The target is a leucine-rich repeat (LRR) protein from Rhizobium, or possibly one domain of it. The site lies toward the C-terminal end of the chain, where short helices and loops present a largely nonpolar surface edged with exposed backbone groups. The binder is a minibinder of 71 residues that lays two helices across it.

Target sequence: MTSIVSSYSFTQIRSLSTAAVAAWTTEDVATLSTKQISVLSSAQITALDTEDVEVLSSQQLSAISQGAVSGLTLDQLAVLTTSAIESLTSLQIAAITTKQISALTTAQAEALTSSQVGVLSSLQIAALSPADVATCIA

Starting binder: SEKDEEIKKLKEKIQKDAKELLKEIKEFLELKAAGGEGGLSPKEMRRKWKKIIAKFQNLKENRKKLKALLQ

Here is the predicted structure of the unmutated complex.
């Protein structure tokens, strides 16, 4: 069984409702090209269920635009492996919100590469810190 | 009491560890910002990062322990 989403143009992908994206199966998501992934909006990214996020390849994950990466929910982040975290681009890491950063597990935070750590802002690092230290970093 | 003394020692350890961690993070941020000759190599960056994350976890664990003792 082949998924019809693989044949969607970029314009068609951009125009899909969040309800349509939420209805995607893991097979649908697995067939998306990196170009198709790159045109998803933050709202469309938010609409993916966690099973769909879990099956994204490293190449697909790294294709999420920096403008859309803030759409990843805390539940979606929770299903990412340490390898998946390592695959995120520096532009994606720089765009991750403080709320998203604060939701990373200790293992996920330790997995960040030197390049990824190099682009973290003081506010992002503060979001990982215990509250009493975080207020002093800013 | 012994419990009161344990609480006091844990509070003092948490305060000391938080101050040391804050100093290490500020130094890390300065080194990151320096880059080039004054900055960190990729290996040094990852080593310092892992140490900082471990200290974050230790501080969180001790604060949780203190909360449990105060209940």
């Amino acid at each position: 069984m082949t998924s019809i989403v693989s044949s969607y143009s970029f314009t068609q992908i951009r125009s899909l409702s969040t309800a349509a994206v939420a209805a995607w199966t893991t097979e649908d998501v697995a067939t998306l090209s990196t170009k198709q992934i790159s045109v998803l909006s933050s709202a469309q990214i938010t609409a993916l269920d966690t099973e769909d996020v879990e099956v994204l390849s490293s190449q697909q994950l790294s294709a999420i635009s920096q403008g859309a990466v803030s759409g990843l929910t805390l539940d979606q982040l929770a299903v990412l492996t340490t390898s998946a975290i390592e695959s995120l681009t520096s532009l994606q890491i720089a765009a991750i919100t403080t709320k998203q950063i604060s939701a990373l597990t200790t293992a996920q935070a330790e997995a960040l590469t030197s390049s990824q750590v190099g682009v973290l802002s003081s506010l992002q690092i503060a979001a990982l810190s215990p509250a009493d230290v975080a207020t002093c970093i800013a | 009491s012994e419990k009161d003394e344990e609480i006091k020692k844990l509070k003092e350890k948490i305060q000391k560890d938080a101050k040391e961690l804050l100093k290490e993070i500020k130094e890390f941020l300065e080194l990151k910002a320096a880059g080039g000759e004054g900055g960190l190599s990729p290996k040094e960056m990852r080593r310092k990062w892992k140490k900082i994350i471990a200290k974050f976890q230790n501080l969180k664990e001790n604060r949780k322990k203190l909360k449990a003792l105060l209940q």

All the structures and binding effects here are computed, and none has been measured. Residues numbered above 71 always belong to the target, and mutations are always in the binder.

At the start, the binder's first helix runs from target V133 and I137, which it meets with L21, L22 and I25, to V117, where it places F28 and K32. The second helix sets W49 among target L112, V117, L120, I125 and L128, gathers F56, L59 and K60 around P130, and pairs R63 with D132. This design is the first incumbent, and each mutant is made from the incumbent of the moment and compared with it.

With I to W at position 25 and R to L at position 63, the binder likely ranks below the incumbent. I25 lies against target I137, and R63 forms the salt bridge to D132. The mutant cannot be placed reliably on the target, so its contacts are unknown. The bulky indole may not fit, and leucine cannot pair with a carboxylate, but the two effects are inseparable.

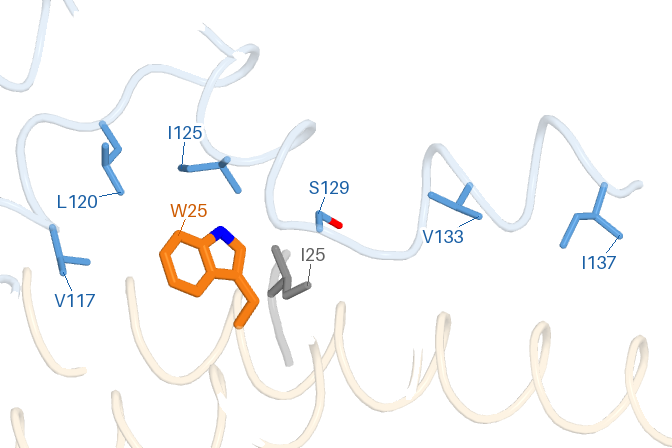
I to W at position 25 near target I125, V133 and I137, with the old side chain gray, the new one orange and the target's residues blue. Each close-up shows one of several predicted models, with close polar atoms joined by dashes; only those that persist from model to model count as bonds in the text.

Predicted binding after M to I at position 45 and L to I at position 59 is worse than the incumbent's. M45 lies across target S114, V117 and G118, while L59 touches P130. No dependable complex emerges. Both mutations keep the side chain nonpolar but branch it close to the backbone, so shape may be the difficulty.

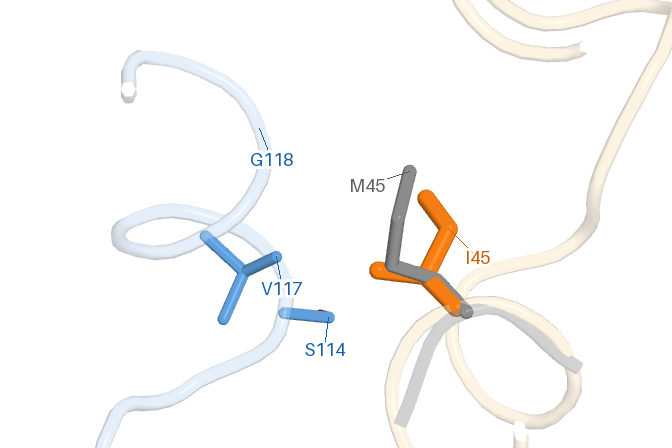
M to I at position 45, beside target S114, V117 and G118.

Introducing K to F at position 26 and W to F at position 49 is predicted to impair binding. K26 only grazes target C136, whereas W49 covers the nonpolar patch and hydrogen-bonds to the backbone of A109. Phenylalanine is smaller and has no ring NH to donate. That makes position 49 the natural suspect, though the mutant's placement is too uncertain to confirm it.

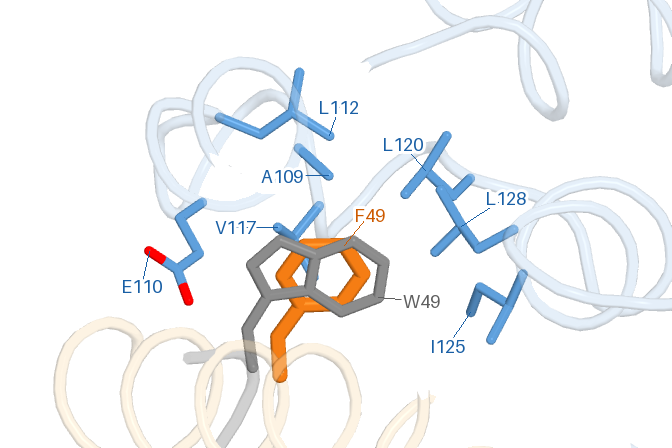
W to F at position 49, among target A109, L112, V117, L120, I125 and L128.

When L to Q at position 29 and M to F at position 45 go into the incumbent, modelled binding weakens. The first puts a polar amide where leucine meets target S122. The second puts a rigid ring where flexible methionine follows the surface over V117 and G118. Either could be costly, and there is no trustworthy model of the complex to decide between them.

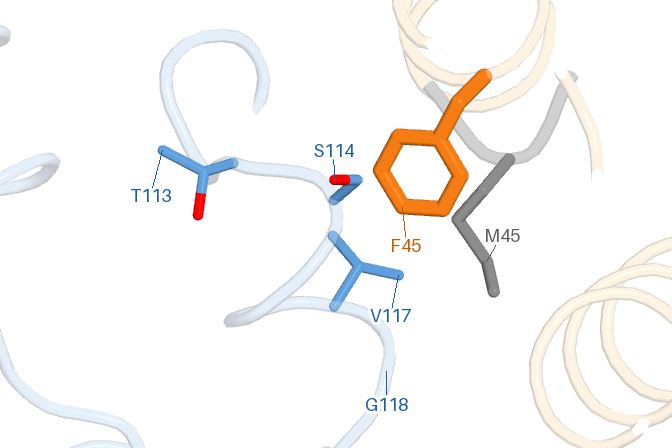
M to F at position 45, next to target S114, V117 and G118.

With K to N at position 32 and F to M at position 56, the binder likely ranks alongside the incumbent, which stays. K32 hydrogen-bonds to the backbone of target V117, G118 and L120, while the shorter asparagine only brushes that area. M56 keeps the phenylalanine's contacts with L128, S129 and P130. Binder L29 and M45 lose some packing, but R46 finds a salt bridge to target E86, which may compensate.

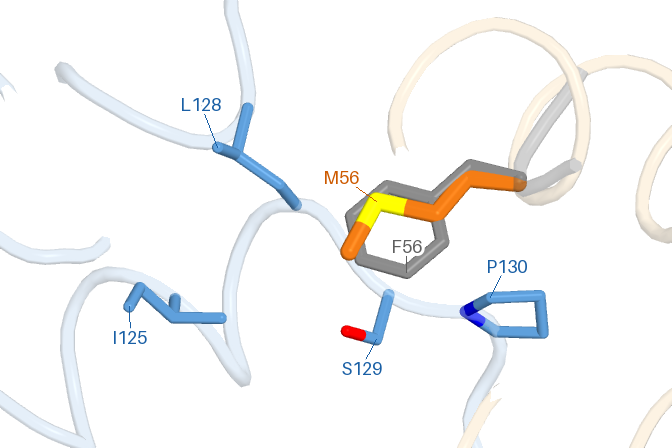
F to M at position 56, against target L128, S129 and P130.

After L to I at position 59 and K to F at position 60, computed binding is worse than the incumbent's. Both original side chains rest on target P130, and the mutant has no well-defined binding mode. Isoleucine at 59 has now appeared in two losing mutants, though never alone.

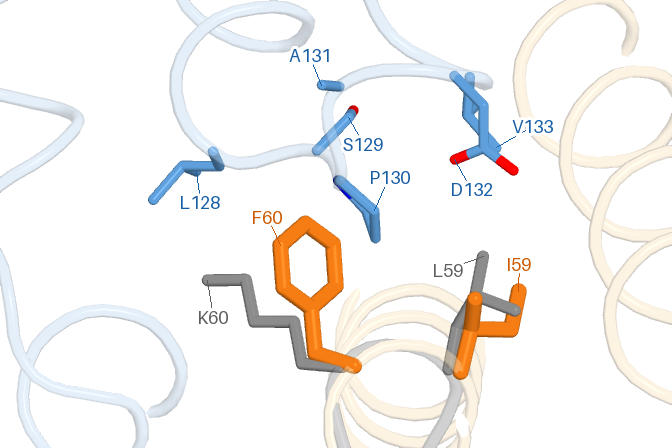
K to F at position 60 and L to I at position 59, laid onto the earlier design's pose near target P130 and D132.

Bringing in K to L at position 32 and K to R at position 60 is expected to impair binding. Leucine cannot make K32's hydrogen bonds to the target backbone, and arginine keeps the charge beside P130 but broadens the tip. The resulting complex is too uncertain to read. Asparagine at 32 also gave up those bonds in a mutant that held level, so their loss is not a sufficient explanation.

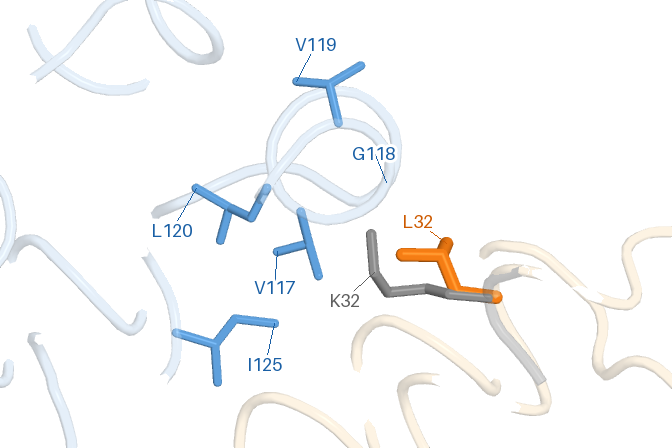
K to L at position 32, laid onto the earlier design's pose beside target V117, G118 and L120.

When A to L at position 18 and R to N at position 46 are introduced, predicted binding is weakened. A18 sits just within reach of target D132 and V133, and R46 hydrogen-bonds to the backbone of L112. With no reliable arrangement to inspect, I can only suggest that leucine crowds its site or that asparagine falls short.

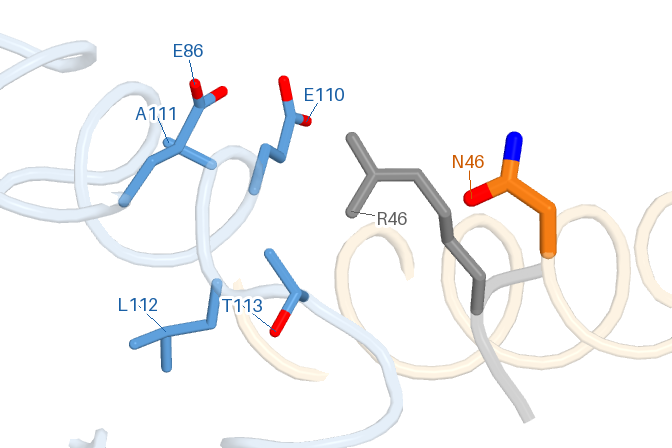
R to N at position 46, near target E110, L112 and T113.

With R to M at position 63 and L to R at position 70, the binder likely ranks far above the incumbent. M63 gives up the salt bridge and settles against target P130, D132, V133 and C136. L70 had no consistent partner, but R70 hydrogen-bonds to the backbone of C136 and A138, at the end of the target chain.

The first helix also changes its footing: binder K11, I14 and Q15 take over target I137, while L21, L22 and I25 release their contacts with V133, C136 and I137. A flexible nonpolar side chain and a long hydrogen-bond donor plausibly secure this end together, though neither can be credited alone. Both are carried forward in the new incumbent.

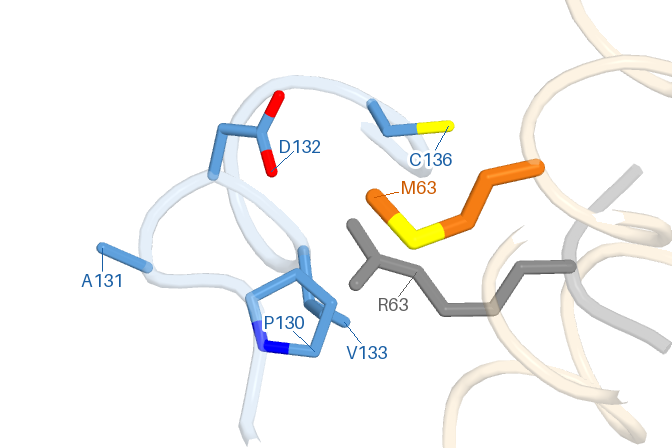
R to M at position 63, among target P130, D132, V133 and C136.

Predicted binding after L to M at position 21 and R to Q at position 46 is worse than that of this incumbent. M21 reaches target L128, which leucine only skimmed. Q46 keeps the backbone hydrogen bond to L112, adds one to S114 and touches T113. However, binder M45 loses S114 and I52 loses L128. Those losses, or the missing charge, may outweigh the gains, but the contacts give no clear answer.

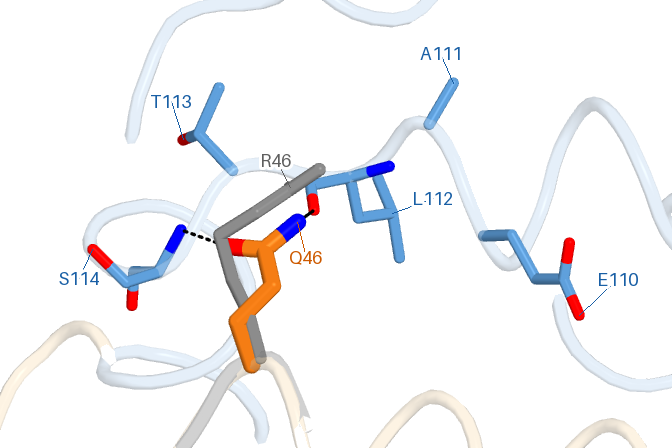
R to Q at position 46, beside target L112, T113 and S114.

Introducing I to W at position 14 and M to W at position 63 impairs modelled binding. W14 leaves target I137 for P130 and V133. W63 touches V133 and I137 but gives up methionine's contacts with P130, D132 and C136. Binder K11 and Q15 lose I137 too, and A18, L21 and L22 move onto P130. The two indoles seem to push the first helix out of position.

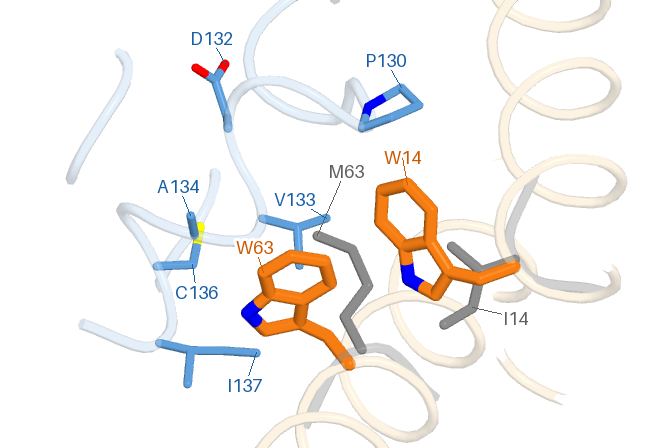
M to W at position 63 and I to W at position 14, around target P130, V133, C136 and I137.

When I to L at position 25 and W to F at position 49 are introduced, computed binding weakens. I25 now lies on target L128 and S129, whereas leucine merely grazes I125. F49 still covers L112, V117, L120 and L128 but lacks the hydrogen bond to A109, and binder K11 and I14 slip off I137. Both mutants carrying F49 have lost, which suggests that the indole's NH or its size matters.

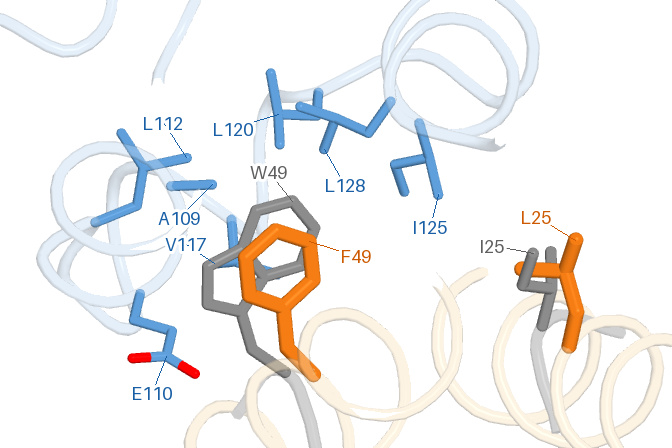
W to F at position 49 and I to L at position 25, with target A109, L112, V117, L120, I125 and L128.

With F to L at position 28 and L to E at position 66, the binder likely ranks far below the incumbent. F28 covers target V117 and I125, and L66 lies against C136 and I137. The mutant yields no credible complex. Shrinking one nonpolar contact while putting a carboxylate into another could undermine both ends of the interface.

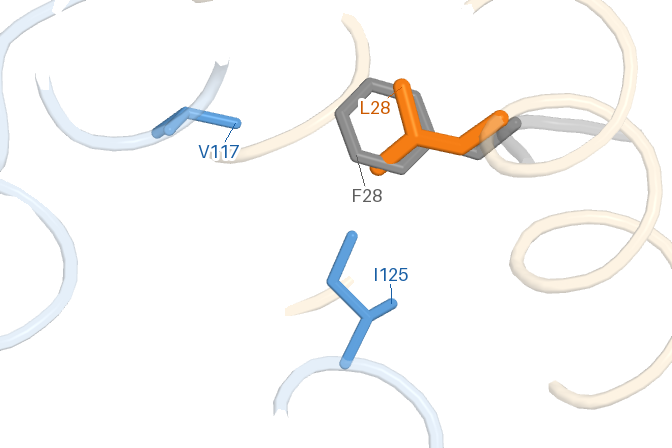
F to L at position 28, next to target V117 and I125.

After Q to N at position 15 and R to Y at position 70, predicted binding is far worse than the incumbent's. The shortened N15 hardly reaches target I137. Y70 finds no lasting partner, so the backbone hydrogen bonds to C136 and A138 disappear. Binder K11 and I14 also let go of I137. Despite small gains elsewhere, the hold on the target's tail appears to unravel.

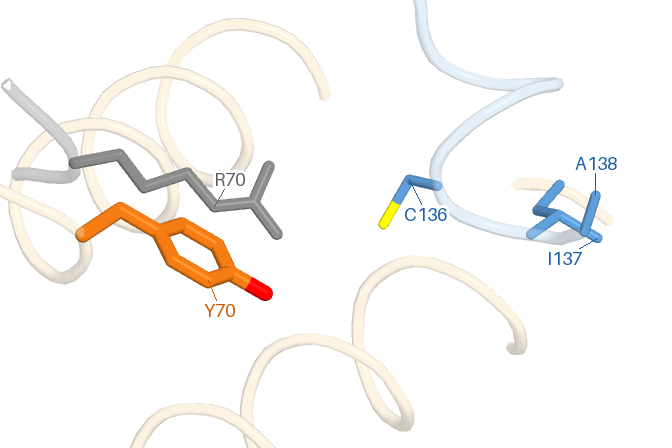
R to Y at position 70, by target C136, I137 and A138.

Together, M to I at position 45 and F to L at position 56 are predicted to impair binding severely. M45 spans target S114, V117 and G118, and F56 spans S102, L128 and P130. The mutant's position on the target is unresolved. Methionine was tolerated at 56 in an earlier background, so an aromatic ring may matter less there than reach, and isoleucine at 45 is again under suspicion.

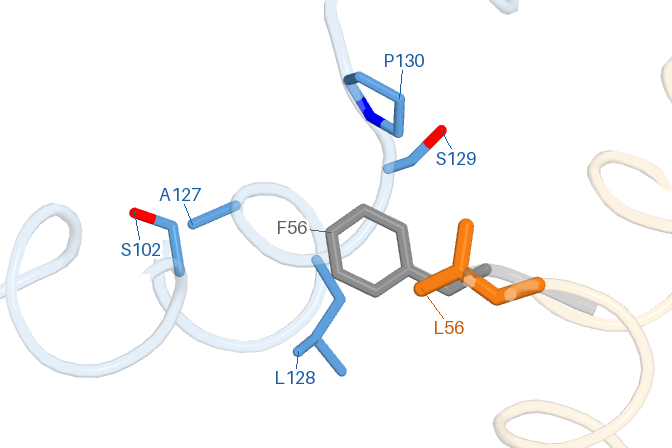
F to L at position 56, near target S102, L128 and P130.

When L to M at position 21 and L to W at position 29 go into the incumbent, modelled binding is greatly weakened. M21 again reaches target L128, and again binder I52 loses it. W29 keeps S122 and I125 and adds S121, while neighboring K32 loses its hydrogen bond to V117. The ring may crowd that lysine, although these modest changes hardly explain so large a drop.

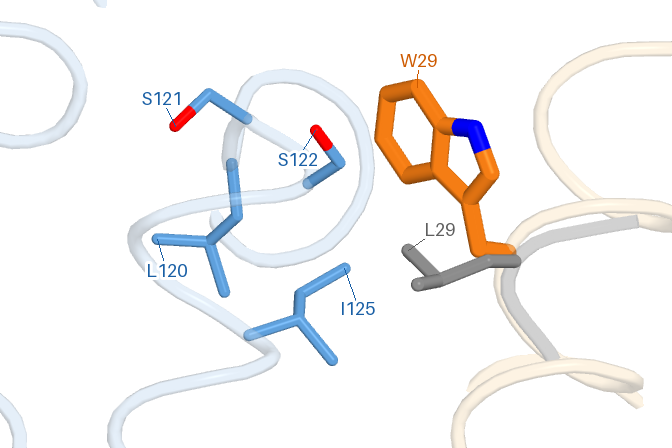
L to W at position 29, against target S121, S122 and I125.

With L to A at position 22 and L to I at position 29, the binder likely ranks far above the incumbent. L22 was only skimming target S129, and alanine withdraws from contact. I29 meets S122 and I125, just as leucine did. Elsewhere, binder I25 gains I125, R46 gains T113 and K67 forms a salt bridge with D132, while M45 loses S114. Trimming one side chain and reshaping another may let the helices seat better. Both mutations are kept in the new incumbent.

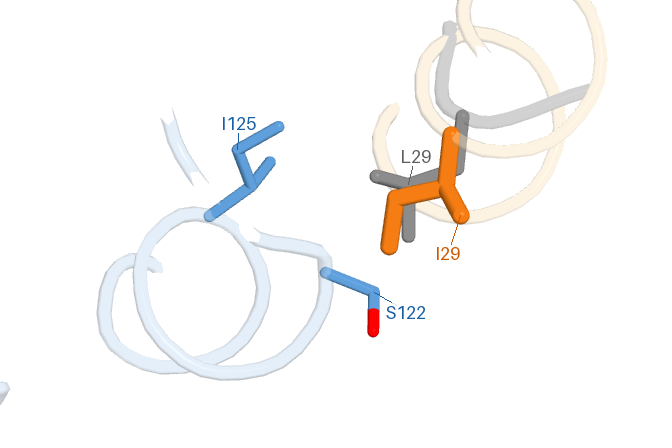
L to I at position 29, beside target S122 and I125.

Predicted binding after K to R at position 11 and L to A at position 21 is worse than the incumbent's. R11 reproduces lysine's packing and backbone hydrogen bond at target I137. A21 abandons leucine's light touch on L128, S129 and P130, while binder A18 loses V133 and I25 loses I125 and L128. L21 may support its neighbors in a way that neither alanine nor methionine matches.

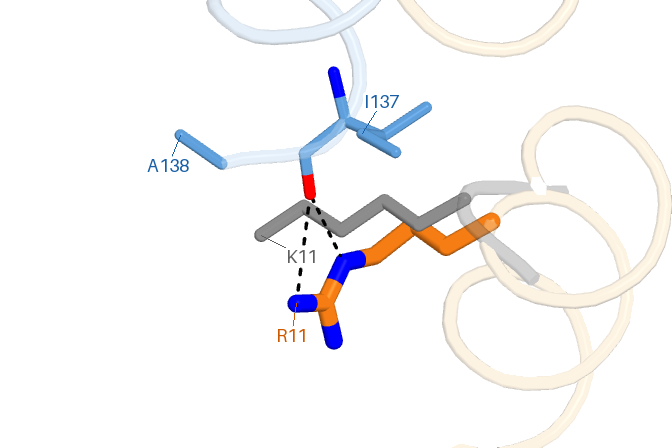
K to R at position 11, next to target I137 and A138.

Introducing Q to L at position 15 and A to S at position 18 has essentially no effect on predicted binding, and the incumbent stays. L15 lies against target I137 as glutamine did, and S18 keeps alanine's contact with V133. Size may count for more than polarity at these positions.

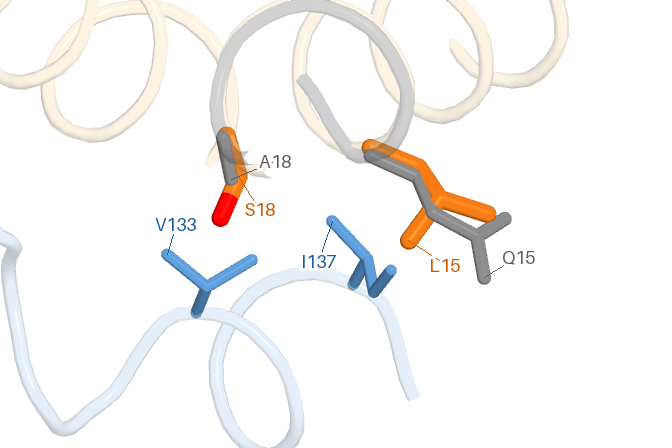
Q to L at position 15 and A to S at position 18, against target V133 and I137.

The best design overall carries L to A at position 22, L to I at position 29, R to M at position 63 and L to R at position 70. It is predicted to bind far better than the starting design, with a confidently modelled interface.

Final binder: SEKDEEIKKLKEKIQKDAKELAKEIKEFIELKAAGGEGGLSPKEMRRKWKKIIAKFQNLKENMKKLKALRQ

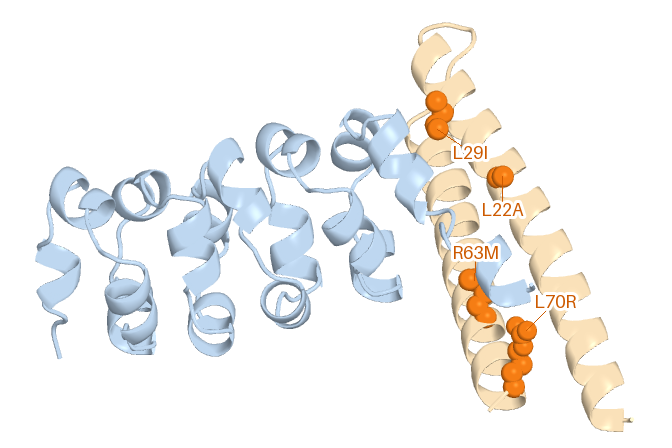
The final complex, with the target pale blue, the binder pale orange and the side chains that differ from the start as orange spheres.

The predictions favor a binder that covers this target's nonpolar surface with closely fitted side chains and hydrogen-bonds to the backbone around it. Since mutations came in pairs, each preference is an inference. At the center, they favor tryptophan at 49, lying over target L112, V117, L120 and L128 and donating to A109. Around it the binder places F28 and flexible M45 at V117, isoleucines 25 and 29 at I125, and F56 and L59 at P130. The long, positive K32 and R46 reach the target backbone, although asparagine at 32 was tolerated alongside methionine at 56.

Toward the target's tail, the favored arrangement is methionine at 63, nonpolar L66 on C136 and I137, K67 paired with D132, and arginine at 70 bonding to the backbone of C136 and A138. Binder K11, I14 and a glutamine or leucine at 15 gather around I137. Positions 18 and 22 do best small, with leucine retained at 21.

The predictions argue against tryptophan at 14, 25, 29 or 63, smaller side chains at 28 or 49, isoleucine at 45 or 59, a negative charge at 66, and losing the arginine at 46 or 70.